Mutating a minibinder against a PadR family regulator

The surface this binder covers is a helix with exposed prolines and a tyrosine, flanked by a second helix and a pair of strands, with arginines around the rim. It belongs to a PadR family transcriptional regulator from Lachnospiraceae, and the binder is a helical minibinder of 94 residues. All structures and outcomes here come from computed predictions, not from measurements.

Target sequence: MELKDKFRKGLMDMLVLKVLSRKDSYAYQIAQTLENVSQNAVTFAVPSMYPLLNRLQRQGFVSSYFLDDPKHRERVYYHIEPAGREQLDLLTEAYSKVKNGVEAILNYSISDMDE

Starting binder: GEEEEDEEDLEEMEEELKELFEEFKKALAKEAKEEGADKEEIKRMVALSPFAAFDIMDMVAEKHPSPATIKYVDEHRDELAEELVEEVYELLFQ

Predicted complex (target, then binder):
């Protein structure tokens, strides 16, 4: 697996787990939430959501259940587990450190370094 | 005539649906390869496919809300999901 793909998987894992930390959701609903909350800055192809969710479930971070309610179409809903909340905290902390480092580099000025 | 606009929207919807089904199959195959999925994991991916099809159809129908599109999805919903399941099975079990 290439490094670029590993970074992207970690970022999307974090965002999906964050959505589920607020509300049990099905795949399309998660994608809509990402798009709406980020005002279209973060989009995720619905077809790609399913392998991601399946992997998170295999890793024990989420569980799923079938909602057989005539009012709520037959859907597979996902629920974040305690291990998933711990993973979310770890991913969020790691992301914050990288984000701050990137911002420092992007905003640094050579004139501020020398006189 | 005047029904050409509905037929064009339906054709656009069908093409987008086909593209999204292909994207779904590619995403599953990539994940199965990267994770070294065994037969039980592949069976779970196949079993998930009808729900993916329903979600994708809902997404496409929201983008193409014409009466023709709504009728097509309503009439072919199960058939399209079954086709995707068969295609996923063939792809992952080769």
């Amino acid at each position: 697996m290439e490094l670029k793909d590993k970074f992207r998987k970690g970022l999307m894992d974090m965002l999906v787990l964050k959505v589920l930390s607020r509300k049990d959701s099905y795949a399309y609903q998660i994608a809509q939430t990402l798009e709406n909350v980020s005002q279209n800055a973060v989009t995720f192809a619905v077809p790609s959501m399913y392998p991601l969710l399946n992997r998170l479930q295999r890793q024990g971070f989420v569980s799923s259940y079938f909602l057989d309610d005539p009012k709520h179409r037959e859907r597979v809903y996902y629920h974040i587990e305690p291990a998933g909340r711990e993973q979310l905290d770890l991913l969020t902390e790691a992301y914050s450190k990288v984000k701050n480092g990137v911002e420092a580099i992007l905003n640094y000025s050579i004139s501020d370094m020398d006189e | 005539g005047e029904e050409e606009e509905d037929e064009e929207d339906l054709e656009e919807m069908e093409e987008e649906l086909k593209e999204l089904f292909e994207e779904f199959k590619k995403a599953l195959a990539k994940e199965a390869k990267e994770e070294g999925a065994d037969k039980e994991e592949i069976k779970r991916m196949v079993a998930l496919s009808p729900f993916a099809a329903f979600d994708i159809m809902d997404m496409v129908a929201e983008k193409h809300p014409s009466p023709a599109t709504i009728k097509y999805v309503d009439e072919h919903r199960d058939e399209l999901a079954e086709e995707l399941v068969e295609e996923v099975y063939e792809l992952l079990f080769q």

Each round mutates the incumbent, the best design so far, and mutations carry forward only when the variant displaces it.

Round 1. With proline in place of Glu23 and valine in place of Ala52, binding is likely to be far poorer. In the starting design Glu23 rests on the target's Pro47 and Ala52 on its Tyr50, but the variant cannot be placed reliably. Proline may disrupt the first helix, or valine may crowd the tyrosine. Neither is kept.

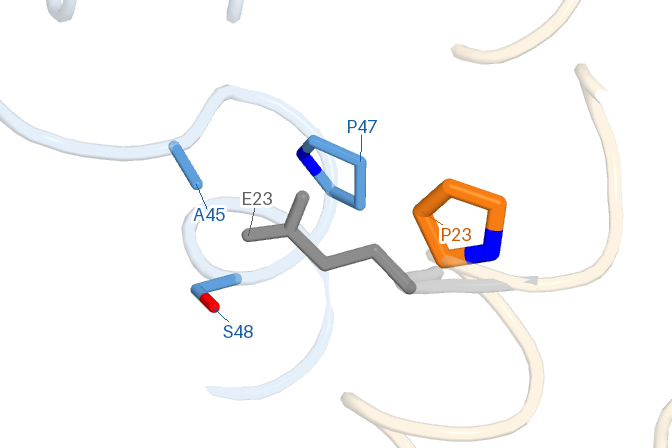
Proline in place of Glu23, with the old side chain gray, the new one orange, and target Ala45, Pro47 and Ser48 blue. These views use one predicted model apiece and draw its polar contacts as dashes; only those that persist from model to model count as bonds in the text.

Round 2. With alanine in place of Glu41 and valine in place of Ile56, engagement with the target likely fades. Position 41 loses its hydrogen bond to target Asn54, and valine, a carbon short of isoleucine, now only grazes target Pro47. Either loss could be responsible, and the incumbent stays.

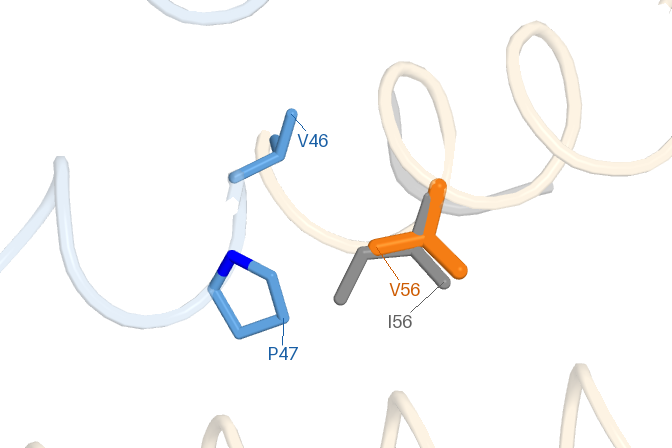
Valine in place of Ile56, beside target Val46 and Pro47.

Round 3. Modelling asparagine in place of Asp38 and glutamine in place of Glu41 suggests they neither help nor hurt binding. Loop position 38 has no lasting contact either way, while Gln41 trades the hydrogen bond to target Asn54 for packing against target Arg58. That bond looks replaceable, which casts some suspicion on Val56 in the previous round.

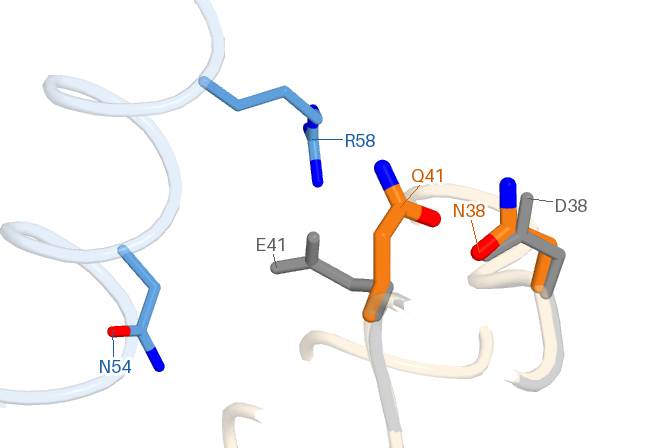
Glutamine in place of Glu41 and asparagine in place of Asp38, with target Asn54 and Arg58.

Round 4. Applied to this binder, aspartate in place of Ala27 and valine in place of Leu28 are predicted to be neutral. Asp27 stays against target Ser48 and adds a hydrogen bond to it, but both positions lose their close packing against target Pro51. The gain and loss may cancel, and the starting design remains the incumbent.

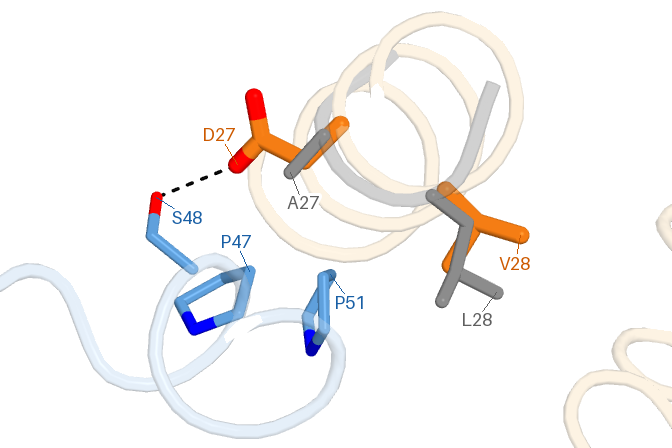
Aspartate in place of Ala27 and valine in place of Leu28, with target Pro47, Ser48 and Pro51.

Round 5. If proline goes in place of Phe51 and tyrosine in place of Phe54, binding is likely to be better. Phe51 lies against the target's Phe66 and Val76, whereas proline keeps only Val76 in this model. Position 54 shifts a glancing contact from target Arg75 to Glu74, and binder Leu48 picks up target Asn54. These contacts do not readily explain the gain. Both mutations carry forward.

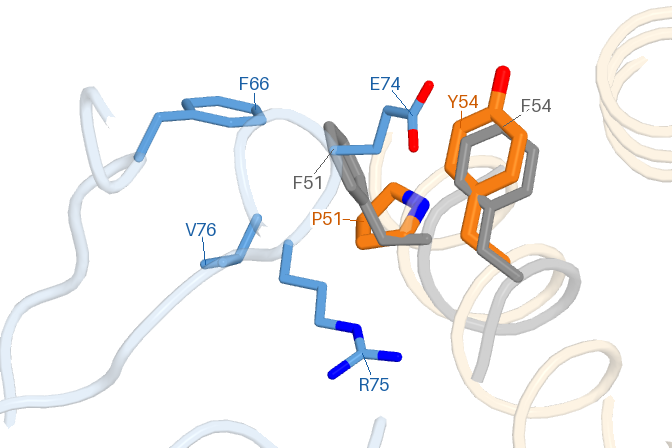
Proline in place of Phe51 and tyrosine in place of Phe54, with target Phe66, Glu74, Arg75 and Val76.

Round 6. Given glutamine in place of Leu20 and glutamate in place of Asp55, engagement likely fades sharply. In the incumbent, Leu20 covers target Pro47, and Asp55 both hydrogen-bonds to target Tyr50 and forms a salt bridge with target Arg75. The variant has no convincing docked arrangement. Glutamate keeps the charge but may be too long to serve both partners, though this round cannot separate the mutations.

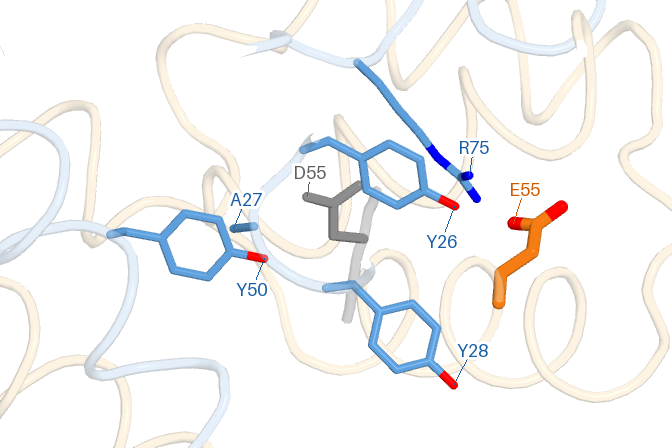
Glutamate in place of Asp55, with the variant laid onto the earlier pose near target Tyr28, Tyr50 and Arg75.

Round 7. Evaluated together, threonine in place of Glu35 and histidine in place of Arg44 neither help nor hurt predicted binding. Thr35 gives up salt bridges to target Lys9 and Arg58, His44 only brushes target Asn54 much as arginine does, and binder Glu62 gains packing against target Tyr28. The bridges may be worth little, as is common where water competes for charges. The incumbent stands.

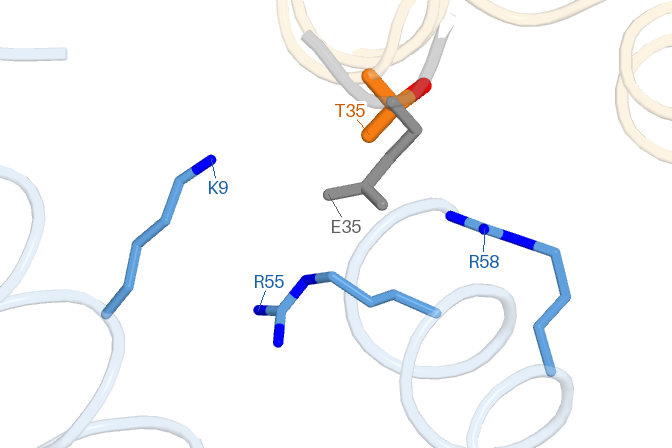
Threonine in place of Glu35, with target Lys9, Arg55 and Arg58.

Round 8. Arginine in place of Glu35 and aspartate in place of Glu62 are predicted to be highly detrimental to binding. No dependable complex emerges, so the cause is uncertain. Arginine would bring positive charge toward target Lys9 and Arg58, plausibly costlier than merely removing the acid, and aspartate may be too short for the hydrogen bond Glu62 makes to target Tyr28.

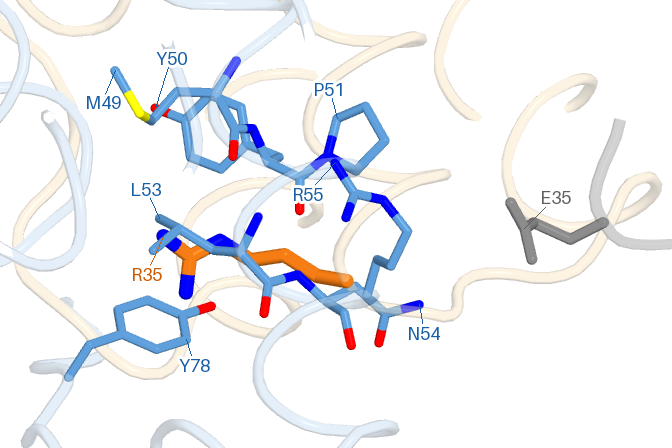
Arginine in place of Glu35, with the variant laid onto the earlier pose and target Pro51, Asn54 and Arg55 among the residues drawn.

Round 9. With glutamine in place of Leu28 and methionine in place of Tyr54, binding is likely to be comparable. Where tyrosine skims target Glu74, Met54 lies along target Arg73 and Arg75, with a backbone hydrogen bond to the latter. However, position 28 leaves target Pro51, and binder Ala27 leaves target Ser48. Binder Glu31 also moves from the target's Pro51 and Arg55 to its Asn54 and Arg58. Contacts seem redistributed without net gain, and neither mutation is kept.

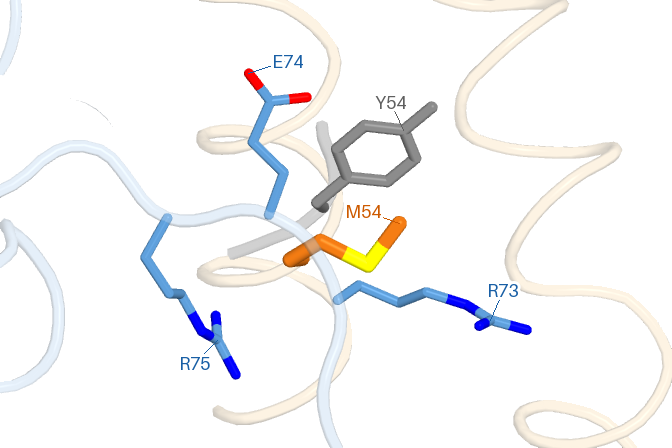
Methionine in place of Tyr54, beside target Arg73, Glu74 and Arg75.

Round 10. For the variant with glutamine in place of Glu23 and glycine in place of Leu48, engagement likely falls steeply. Gln23 still sits on target Pro47, but position 48 loses its contact with target Asn54, and binder Phe24 comes off Pro47. Glycine is the likelier culprit, since it both removes a hydrophobic side chain and tends to loosen a helix.

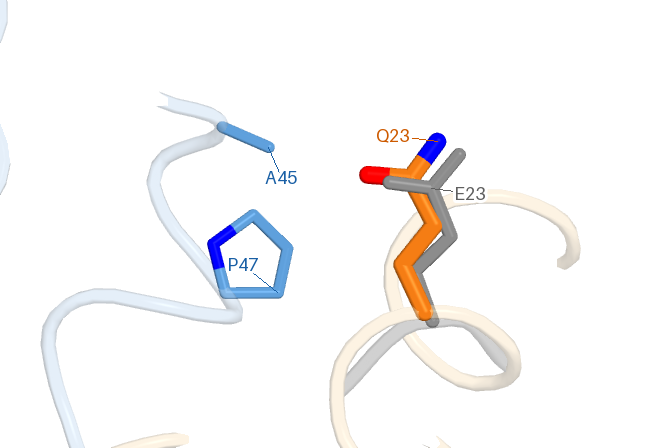
Glutamine in place of Glu23, near target Ala45 and Pro47.

Round 11. In the calculation, methionine in place of Phe24 and leucine in place of Ala52 hurt binding badly. Met24 retains target Pro47 and Tyr50, and Leu52 stays on Tyr50, even adding a backbone hydrogen bond. Elsewhere binder Pro51 gains target Phe66, but Ala27, Glu35 and Leu48 lose the target's Ser48, Lys9 and Asn54, respectively. Extra bulk at position 52 may shift how the whole binder sits, though losing the aromatic ring could also matter.

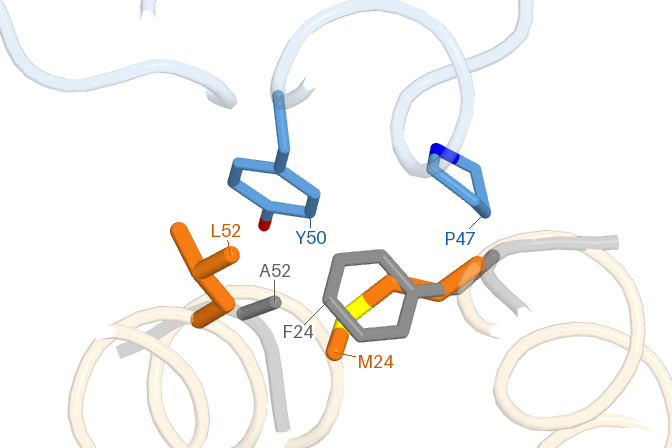
Methionine in place of Phe24 and leucine in place of Ala52, with target Pro47 and Tyr50.

Round 12. Applied to the incumbent, alanine in place of Met59 and alanine in place of Arg77 are predicted to benefit binding. Ala59 keeps target Tyr28 while dropping Val46 here, and Ala77 meets target Arg73, where arginine has no stable contact. Removing a positive charge near Arg73 may ease the approach, although neither mutation is tested alone. Binder Ala27 and Leu28 lose target Ser48 and Pro51, and binder Glu31 again swaps target Arg55 for Asn54 and Arg58. Both alanines carry forward.

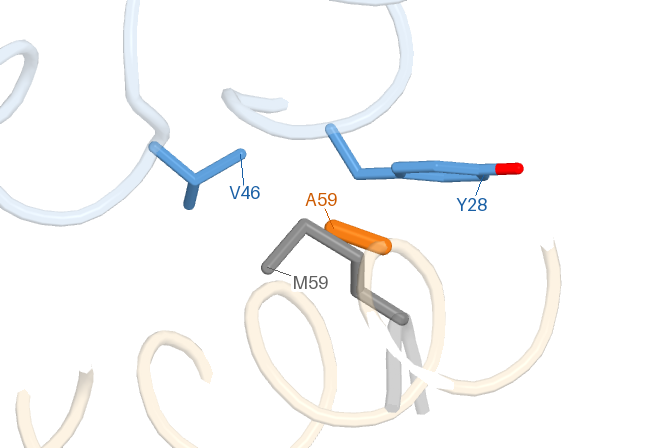
Alanine in place of Met59, beside target Tyr28 and Val46.

Round 13. If phenylalanine goes in place of Ala27 and tryptophan in place of the binder's Pro51, binding is likely to be much poorer. In the incumbent, Ala27 touches the target's own Pro51, and the binder's proline now nestles among target Phe66, Glu74, Arg75 and Val76. The variant finds no trustworthy fit, perhaps because one or both large rings hold the surfaces apart.

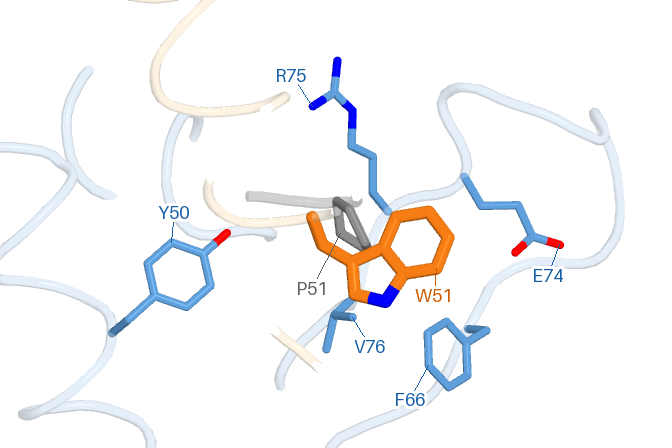
Tryptophan in place of binder Pro51, with target Tyr50, Phe66, Glu74, Arg75 and Val76.

Round 14. With methionine in place of Ala52 and arginine in place of Glu62, engagement likely weakens. Met52 reaches the target's Ala27 as well as Tyr50. Arg62 exchanges the hydrogen bond to target Tyr28 for packing against Tyr28 and Gln32, a salt bridge to the target's Glu35 and a hydrogen bond to its Asn36. The added contacts apparently fail to repay crowding at position 52 or the lost bond, and the incumbent holds.

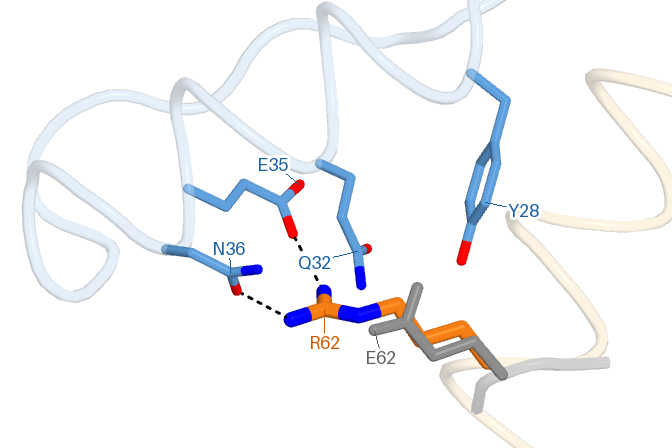
Arginine in place of Glu62, with target Tyr28, Gln32, Glu35 and Asn36.

Round 15. Assessed as a pair, glutamine in place of Leu20 and leucine in place of Ala27 help predicted binding. Gln20 maintains the contact with target Pro47, while position 27 moves from target Pro51 onto Pro47 and Ser48. Binder Leu48 gains target Tyr50, and binder Phe24 releases Pro47. Leucine plausibly makes a good nonpolar cover for that proline ring. Both mutations are kept, and the tolerance of Gln20 here points toward Glu55 as the trouble in round 6.

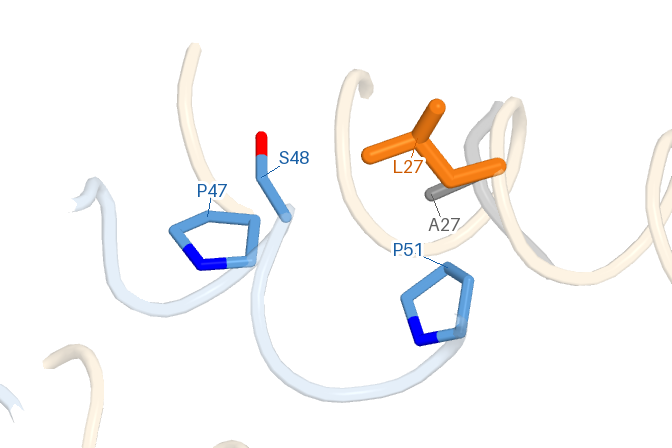
Leucine in place of Ala27, beside target Pro47, Ser48 and Pro51.

Round 16. Lysine in place of Arg44 and leucine in place of the binder's Pro51 are predicted to be strongly detrimental to binding. By now Arg44 hydrogen-bonds to target Gln57 and Ser64, and lysine, lacking the broad guanidinium group, holds neither. Leu51 keeps target Phe66 and Val76 but loses Glu74 and Arg75. Binder Glu31 and Leu48 also slip off target Pro51 and Tyr50. Either mutation could unseat the binder, and both are discarded.

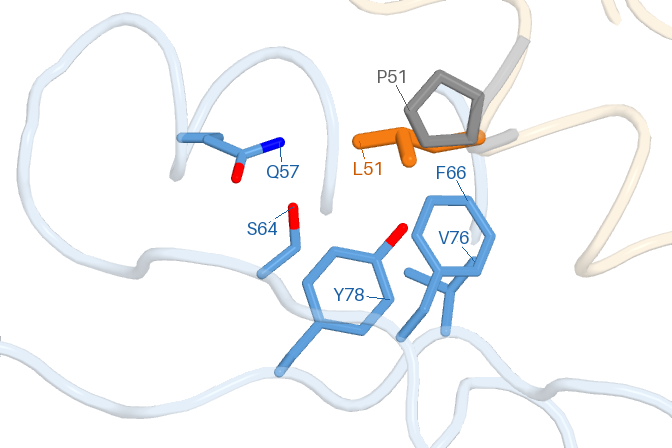
Leucine in place of binder Pro51, with the old binder laid onto the new pose near target Gln57, Ser64, Phe66 and Val76.

The best design is the incumbent from round 15, predicted to bind far better than the start, with a confidently modelled interface. It carries Gln20, Leu27, Pro51, Tyr54, Ala59 and Ala77.

Final binder: GEEEEDEEDLEEMEEELKEQFEEFKKLLAKEAKEEGADKEEIKRMVALSPPAAYDIMDAVAEKHPSPATIKYVDEHADELAEELVEEVYELLFQ

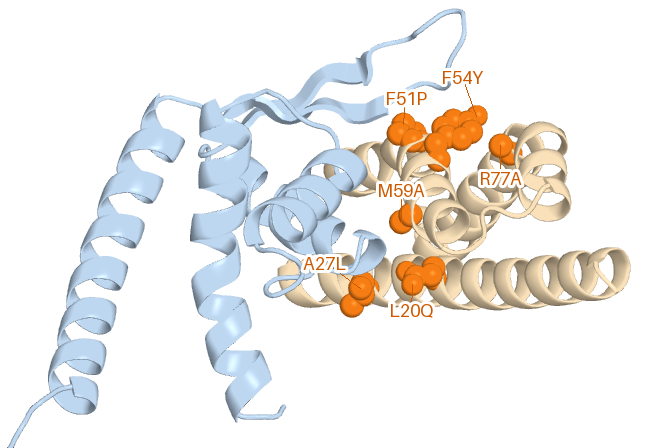
The final complex, with the target pale blue, the binder pale orange, and side chains that differ from the start as orange spheres.

The predictions favor a binder that fits closely around the target's Pro47 and Tyr50, using hydrophobic Phe24, Leu27, Leu48 and Ile56, with room for polar side chains at positions 20 and 23. They also favor compact residues: alanine at 52 against target Tyr50, proline at 51 against the strands, and alanines at 59 and 77 beside target Tyr28 and Arg73. Because mutations come in pairs, each individual preference is an inference.

Around that core, the favored design offers acids to the target's arginines and tyrosines: Asp55 to Tyr50 and Arg75, Asp58 to Arg75, Glu62 to Tyr28, and Glu31 and Glu35 to Arg58. Binder Arg44 supplies hydrogen bonds to target Gln57 and Ser64, while positions 28 and 54 look more forgiving. The predictions argue against enlarging Ala52 or the binder's Pro51, altering the reach of Asp55 or Glu62, putting positive charge at position 35, and placing proline at 23 or glycine at 48.